Client: The target is a DUF3791 domain-containing protein from Prevotellaceae, or possibly one domain of it. My binder is a nanobody.

Target sequence: MDAKLKDMAEYIVIAIHEFAKRHQLEEEQAYRYLNHYKAIDFLENQYDVAHTQSFDDIIEGLTALCQRHGGALV

Starting nanobody: QVQLQESGGGLVQAGGSLRLSCTTSGFKDLFAVLSWFRQAPGEEREFVGEIEFFLSDTRYADSVKGRFTISRDNAKNTFYLQMNSLKTEDTAVYYCARGNVYNGDPSRLENYDPWGQGTQVTVSS

What is the site like?

Consultant: Largely helical. Numbering each chain sequentially, binder Leu30 and Phe31 in CDR1 meet a hydrophobic patch around target Phe42, while CDR2 and CDR3 reach target Arg68. All structures and binding changes here are computed, not measured in a lab.

Client: Binder Val33 only grazes target Arg68. Tell me whether the Val33Asp mutant gains or loses affinity.

Consultant: It loses a great deal of predicted affinity, so the start remains the working design. No reliable pose emerges, leaving no contacts to explain the loss.

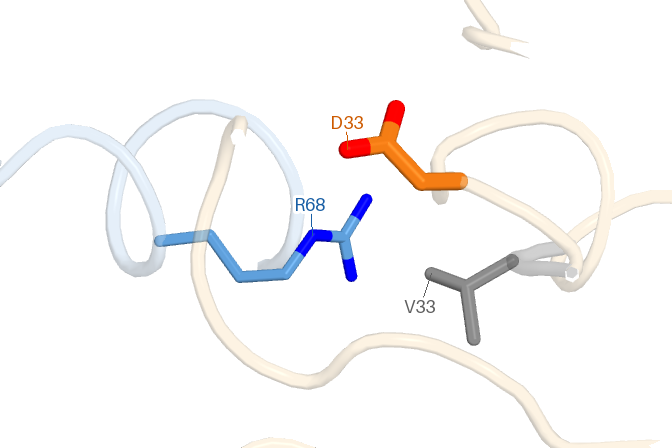
Val33Asp near target Arg68, with the old side chain gray, the new one orange and target residues blue. Dashes in these pictures mark polar contacts in a single prediction; only those that persist from model to model count as bonds in the text.

Client: Binder Asp57 rests against target His69. Hypothetically, would Asp57Tyr make binding worse or better?

Consultant: Better, by prediction, and the change is kept. Tyrosine still meets target His69, plausibly offering its ring a broader surface. Nearby, binder Phe54 gains target Gln46, and binder Leu55 shifts onto target Phe42 and Leu65.

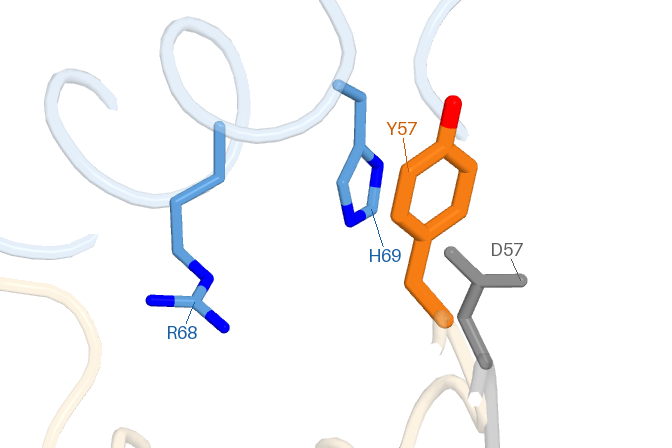
Asp57Tyr with target Arg68 and His69.

Client: Binder Phe54 now touches target Phe42 and Gln46. Is Phe54His enhancing, neutral or detrimental for affinity?

Consultant: Enhancing, as modelled, so it joins the working design. Histidine keeps both contacts, and its polar ring may suit the glutamine's amide better.

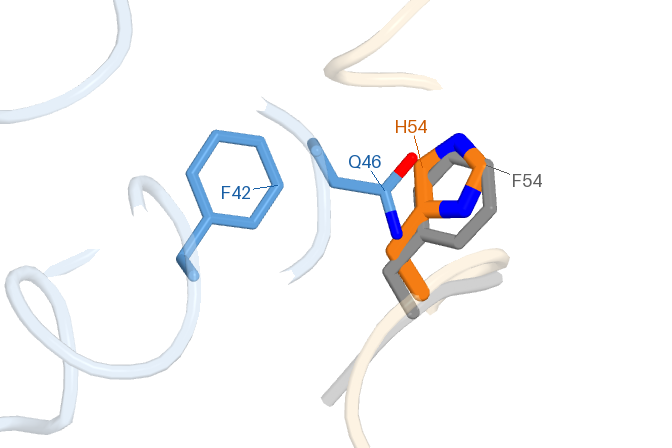
Phe54His with target Phe42 and Gln46.

Client: Binder Phe31 lies against target Phe42 and Gly61. Does the Phe31Trp mutant bind more tightly than the working design?

Consultant: No, it is predicted to bind about as tightly, and phenylalanine stays. The larger ring also reaches target Ile58 and Leu62, so there appears to be room, but filling it brings no clear gain here.

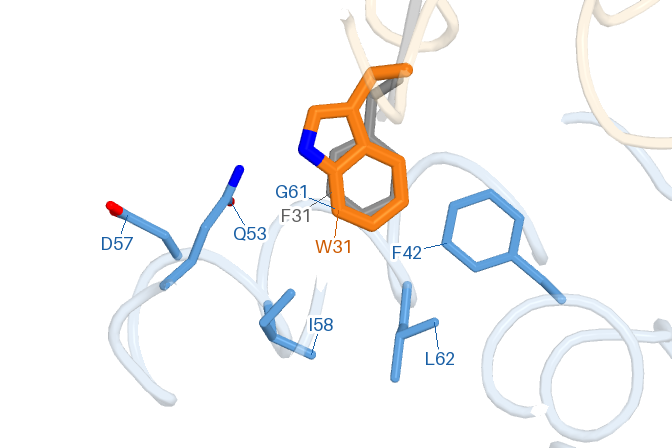
Phe31Trp with target Phe42, Ile58, Gly61 and Leu62.

Client: In CDR3, binder Tyr102 touches target Glu60, Gly61 and Ala64. Does Tyr102Lys undermine what the working design does well?

Consultant: No, predicted binding keeps pace, though the change is not adopted. Lysine retains target Glu60 and Ala64. Target Arg68 gains backbone hydrogen bonds from CDR3 but loses its salt bridge to binder Glu52, perhaps an even trade.

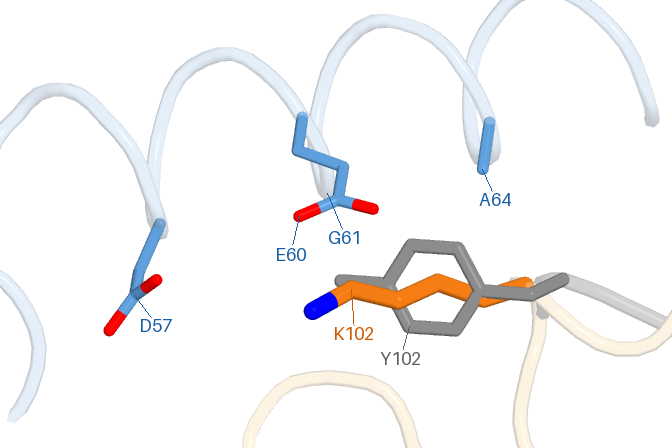
Tyr102Lys with target Glu60, Gly61 and Ala64.

Client: Binder Glu50 forms a salt bridge with target Arg68, which binder Asn100 just brushes. Binder Tyr57 hydrogen-bonds to that arginine's backbone and touches target His69. Does combining Glu50Met, Tyr57Asp and Asn100Gln gain or lose affinity?

Consultant: It loses heavily in the prediction and is dropped. There is no dependable pose. Removing both the acid and the ring could be responsible, but no single change can be blamed.

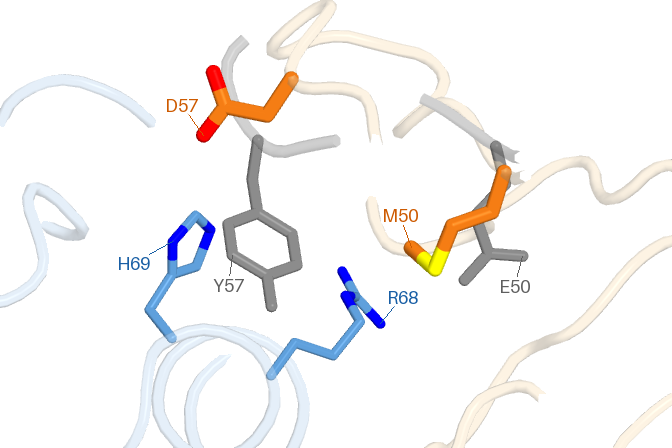
Tyr57Asp and Glu50Met with target Arg68 and His69.

Client: Back to binder Tyr102, against target Glu60, Gly61 and Ala64. Would Tyr102Val make binding worse or better?

Consultant: Neither, as computed, so tyrosine stays. Like lysine, valine keeps target Glu60 and Ala64, with the same exchange of bonds at target Arg68. The ring seems dispensable here.

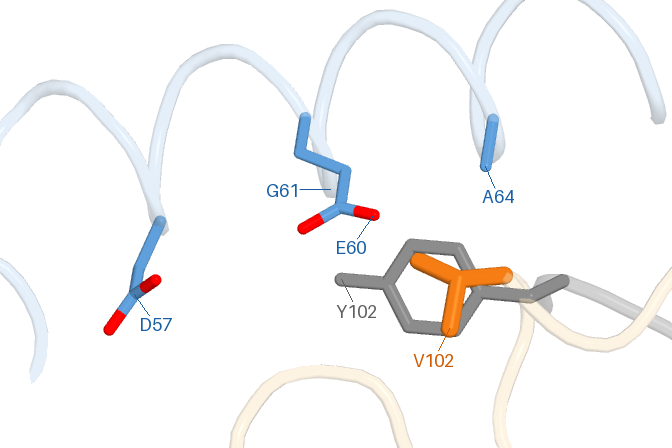
Tyr102Val with target Glu60, Gly61 and Ala64.

Client: Phe31Tyr adds a hydroxyl to the binder ring touching target Phe42 and Gly61. How would you classify its effect?

Consultant: Strongly detrimental to predicted affinity, and it is discarded. Both contacts persist, but binder His54 leaves target Phe42 and binder Glu52 loses its salt bridge. The hydroxyl may be poorly accommodated in this hydrophobic patch.

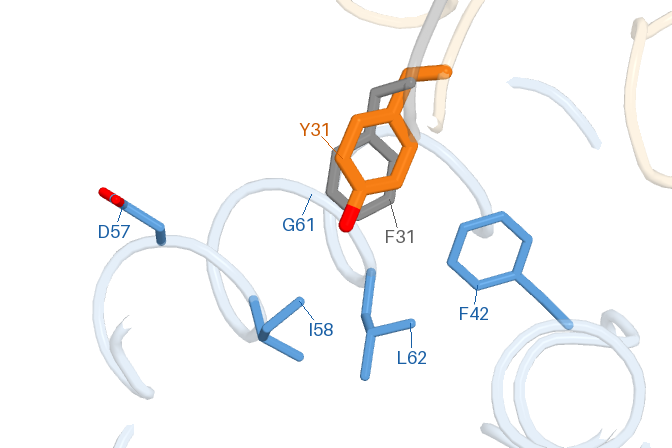
Phe31Tyr with target Phe42, Ile58, Gly61 and Leu62.

Client: Glu50Trp replaces a binder acid paired with target Arg68. Does this mutant bind more tightly?

Consultant: No, far less tightly in the model, so glutamate stays. Tryptophan lies against the arginine, but that contact probably cannot replace the salt bridge.

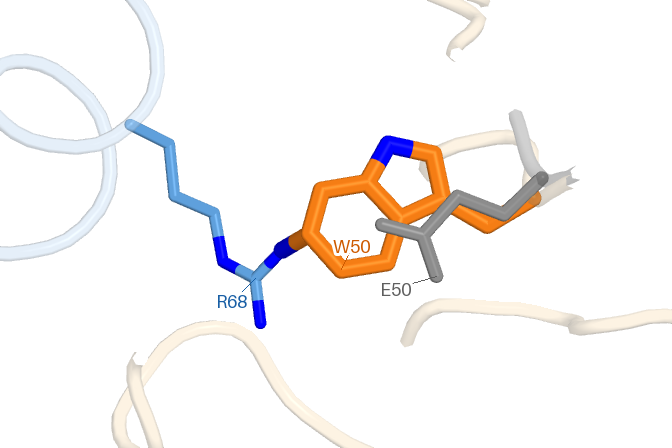
Glu50Trp with target Arg68.

Client: Take Phe31Trp, Glu50Asp and Tyr102Lys together. On the target, the phenylalanine touches Phe42 and Gly61, the glutamate pairs with Arg68, and the tyrosine meets Glu60, Gly61 and Ala64. Does this undermine the working design?

Consultant: No, it builds on it, improving predicted binding, and becomes the working design. Binder Trp31 adds target Ile58 and Leu62, binder Asp50 keeps the salt bridge, and binder Lys102 forms another with target Glu60. The tryptophan and lysine were each neutral alone, so the gain may come from the shorter acid or from the combination.

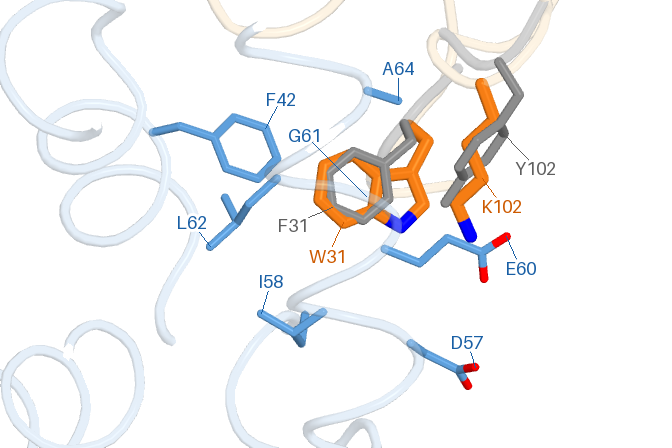
Phe31Trp and Tyr102Lys with target Phe42, Ile58, Glu60, Leu62 and Ala64.

Client: Binder Trp31 covers the hydrophobic patch, binder Glu52 bonds to target Arg68 and His69, and binder Leu55 touches target Phe42 and Leu65. Does a mutant with Trp31Phe, Glu52Met and Leu55Val gain or lose affinity?

Consultant: It loses predicted affinity and is set aside. On the target, phenylalanine reaches only Phe42 and Gly61, methionine Leu65, and valine Phe42. Lost polar bonds and thinner packing may both contribute.

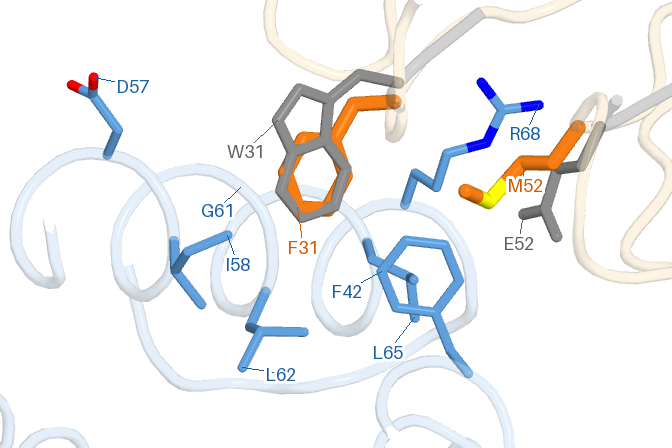
Trp31Phe and Glu52Met with target Phe42, Gly61, Leu65 and Arg68.

Client: Besides Trp31 on that patch, the binder has Asp50 paired with target Arg68, and Tyr57 against target Arg68 and His69. Would reverting them through Trp31Phe, Asp50Glu and Tyr57Asp be worse or better?

Consultant: Worse for modelled binding, so the working design stands. The patch contacts and salt bridge survive. Binder Asp57 hydrogen-bonds to target His69 but lacks tyrosine's hold on target Arg68. That fits the earlier gain from tyrosine, though this mutant does not isolate it.

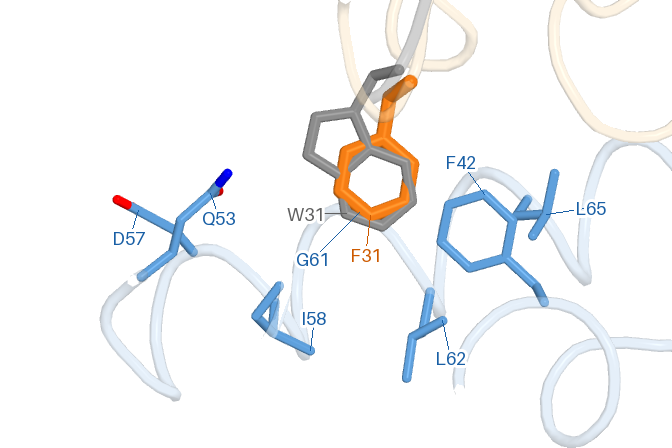
Trp31Phe with target Phe42, Ile58, Gly61 and Leu62.

Client: Binder Val33 scarcely reaches target Arg68. Classify Val33Trp: enhancing, neutral or detrimental?

Consultant: Severely detrimental, by prediction, and valine stays. Tryptophan contacts the arginine, while binder Lys102 loses target Ala64, which hardly explains so large a drop. Since aspartate also fared badly, this position may need something small and nonpolar.

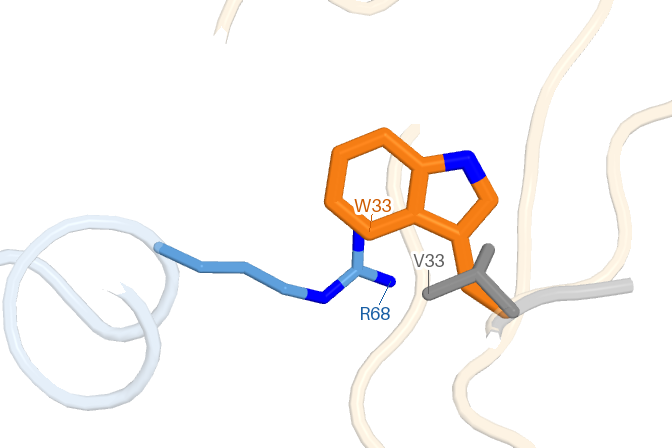
Val33Trp with target Arg68.

Client: Binder Leu55 sits against target Phe42 and Leu65. Does Leu55Glu bind more tightly?

Consultant: No, about as tightly in the prediction, so leucine remains. Glutamate keeps only target Phe42, which binder His54 no longer touches. The position may be exposed enough to tolerate a charge.

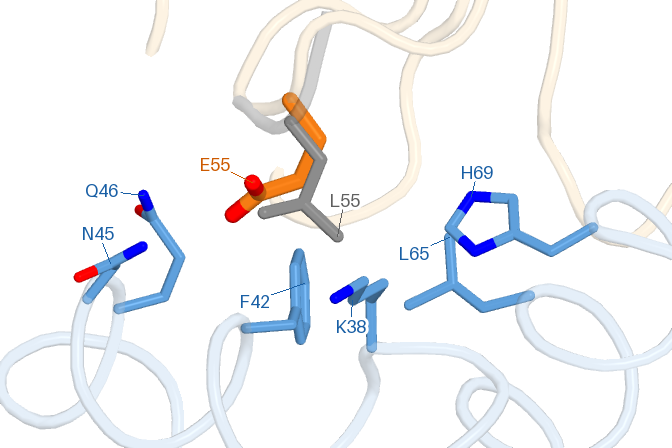
Leu55Glu with target Lys38, Phe42 and Leu65.

Client: Binder Trp31 spans target Phe42, Ile58, Gly61 and Leu62. Does Trp31Tyr undermine the working design?

Consultant: Yes, it badly undermines predicted binding, and tryptophan stays. Tyrosine misses target Ile58 and Leu62, and binder His54 again leaves target Phe42. Because phenylalanine matched tryptophan earlier, the hydroxyl is a likelier cause than the smaller ring.

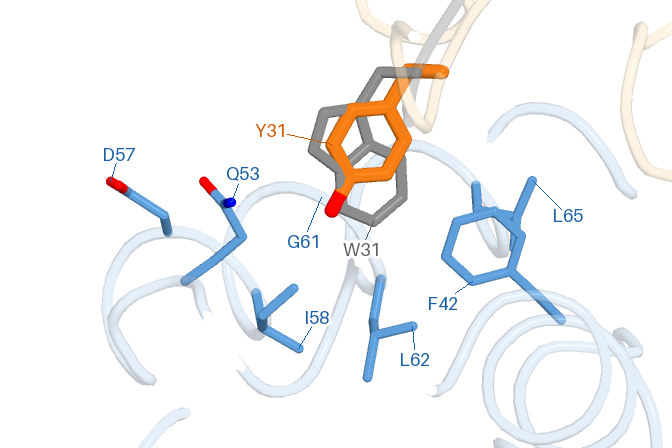
Trp31Tyr with target Phe42, Ile58, Gly61 and Leu62.

Client: Binder Asp50 makes a salt bridge to target Arg68. Tell me whether Asp50Ser gains or loses affinity.

Consultant: It loses computed affinity, so aspartate is retained. Serine offers the arginine only a hydrogen bond, and binder Tyr57 and Arg59 lose packing against it. The negative charge seems to matter.

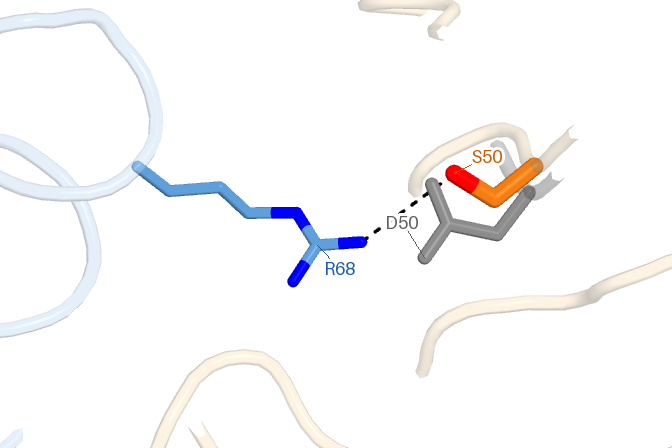
Asp50Ser with target Arg68.

Client: Binder Ile51 has only glancing contact with target Arg68. Would Ile51Val make binding worse or better?

Consultant: Neither, as modelled, and isoleucine stays. Valine is equally peripheral, so trimming a carbon probably takes little from the interface.

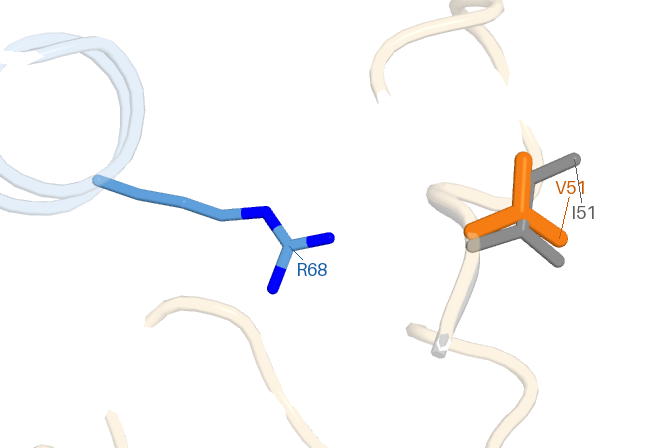
Ile51Val with target Arg68.

Client: Binder Glu52 forms a salt bridge with target Arg68 and a hydrogen bond with target His69. How would you classify Glu52Arg?

Consultant: Highly detrimental to predicted affinity, so it is not kept. No trustworthy pose results, but repulsion between the new arginine and the target's is a plausible cause.

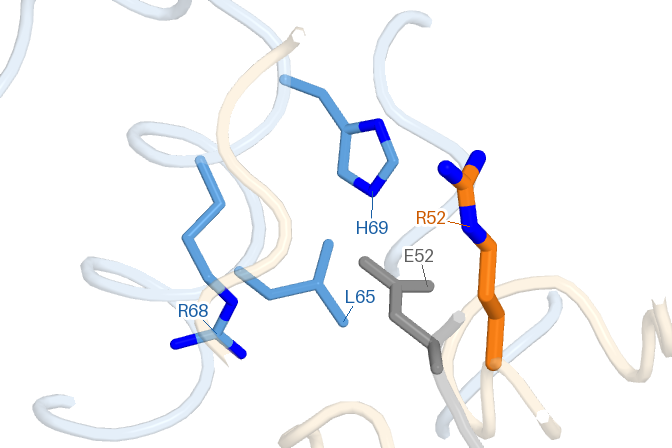
Glu52Arg with target Leu65, Arg68 and His69.

Client: Which design comes out best?

Consultant: The one carrying Phe31Trp, Glu50Asp, Phe54His, Asp57Tyr and Tyr102Lys. Its interface is confidently modelled, and its predicted binding is far better than the starting nanobody's.

Final sequence: QVQLQESGGGLVQAGGSLRLSCTTSGFKDLWAVLSWFRQAPGEEREFVGDIEFHLSYTRYADSVKGRFTISRDNAKNTFYLQMNSLKTEDTAVYYCARGNVKNGDPSRLENYDPWGQGTQVTVSS

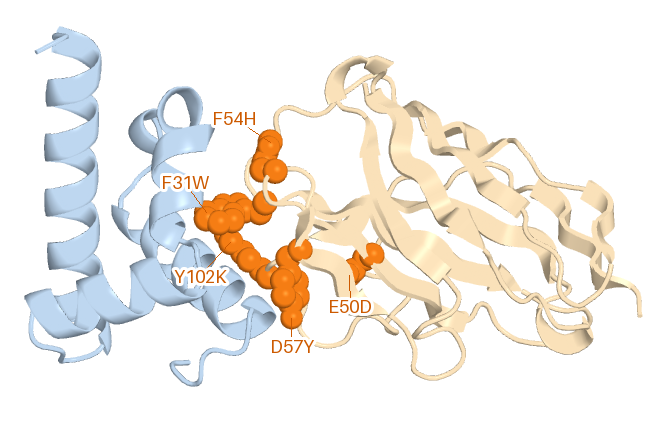
The final complex, with the target pale blue, the binder pale orange and side chains that differ from the start as orange spheres.

Client: So what does this target want from a binder?

Consultant: Around target Arg68 and His69, the predictions favor acids at binder positions 50 and 52, with tyrosine at 57. For the patch around target Phe42, they favor tryptophan or phenylalanine at binder 31, beside the unvaried Leu30, and histidine at 54, which hydrogen-bonds to target Gln46 in the final model. Binder positions 51, 55 and 102 look more forgiving, though lysine at 102 can pair with target Glu60. In the binder, the predictions argue against tyrosine at 31, an acid or a bulky ring at 33, removing the charge at 50, and reversing it at 52.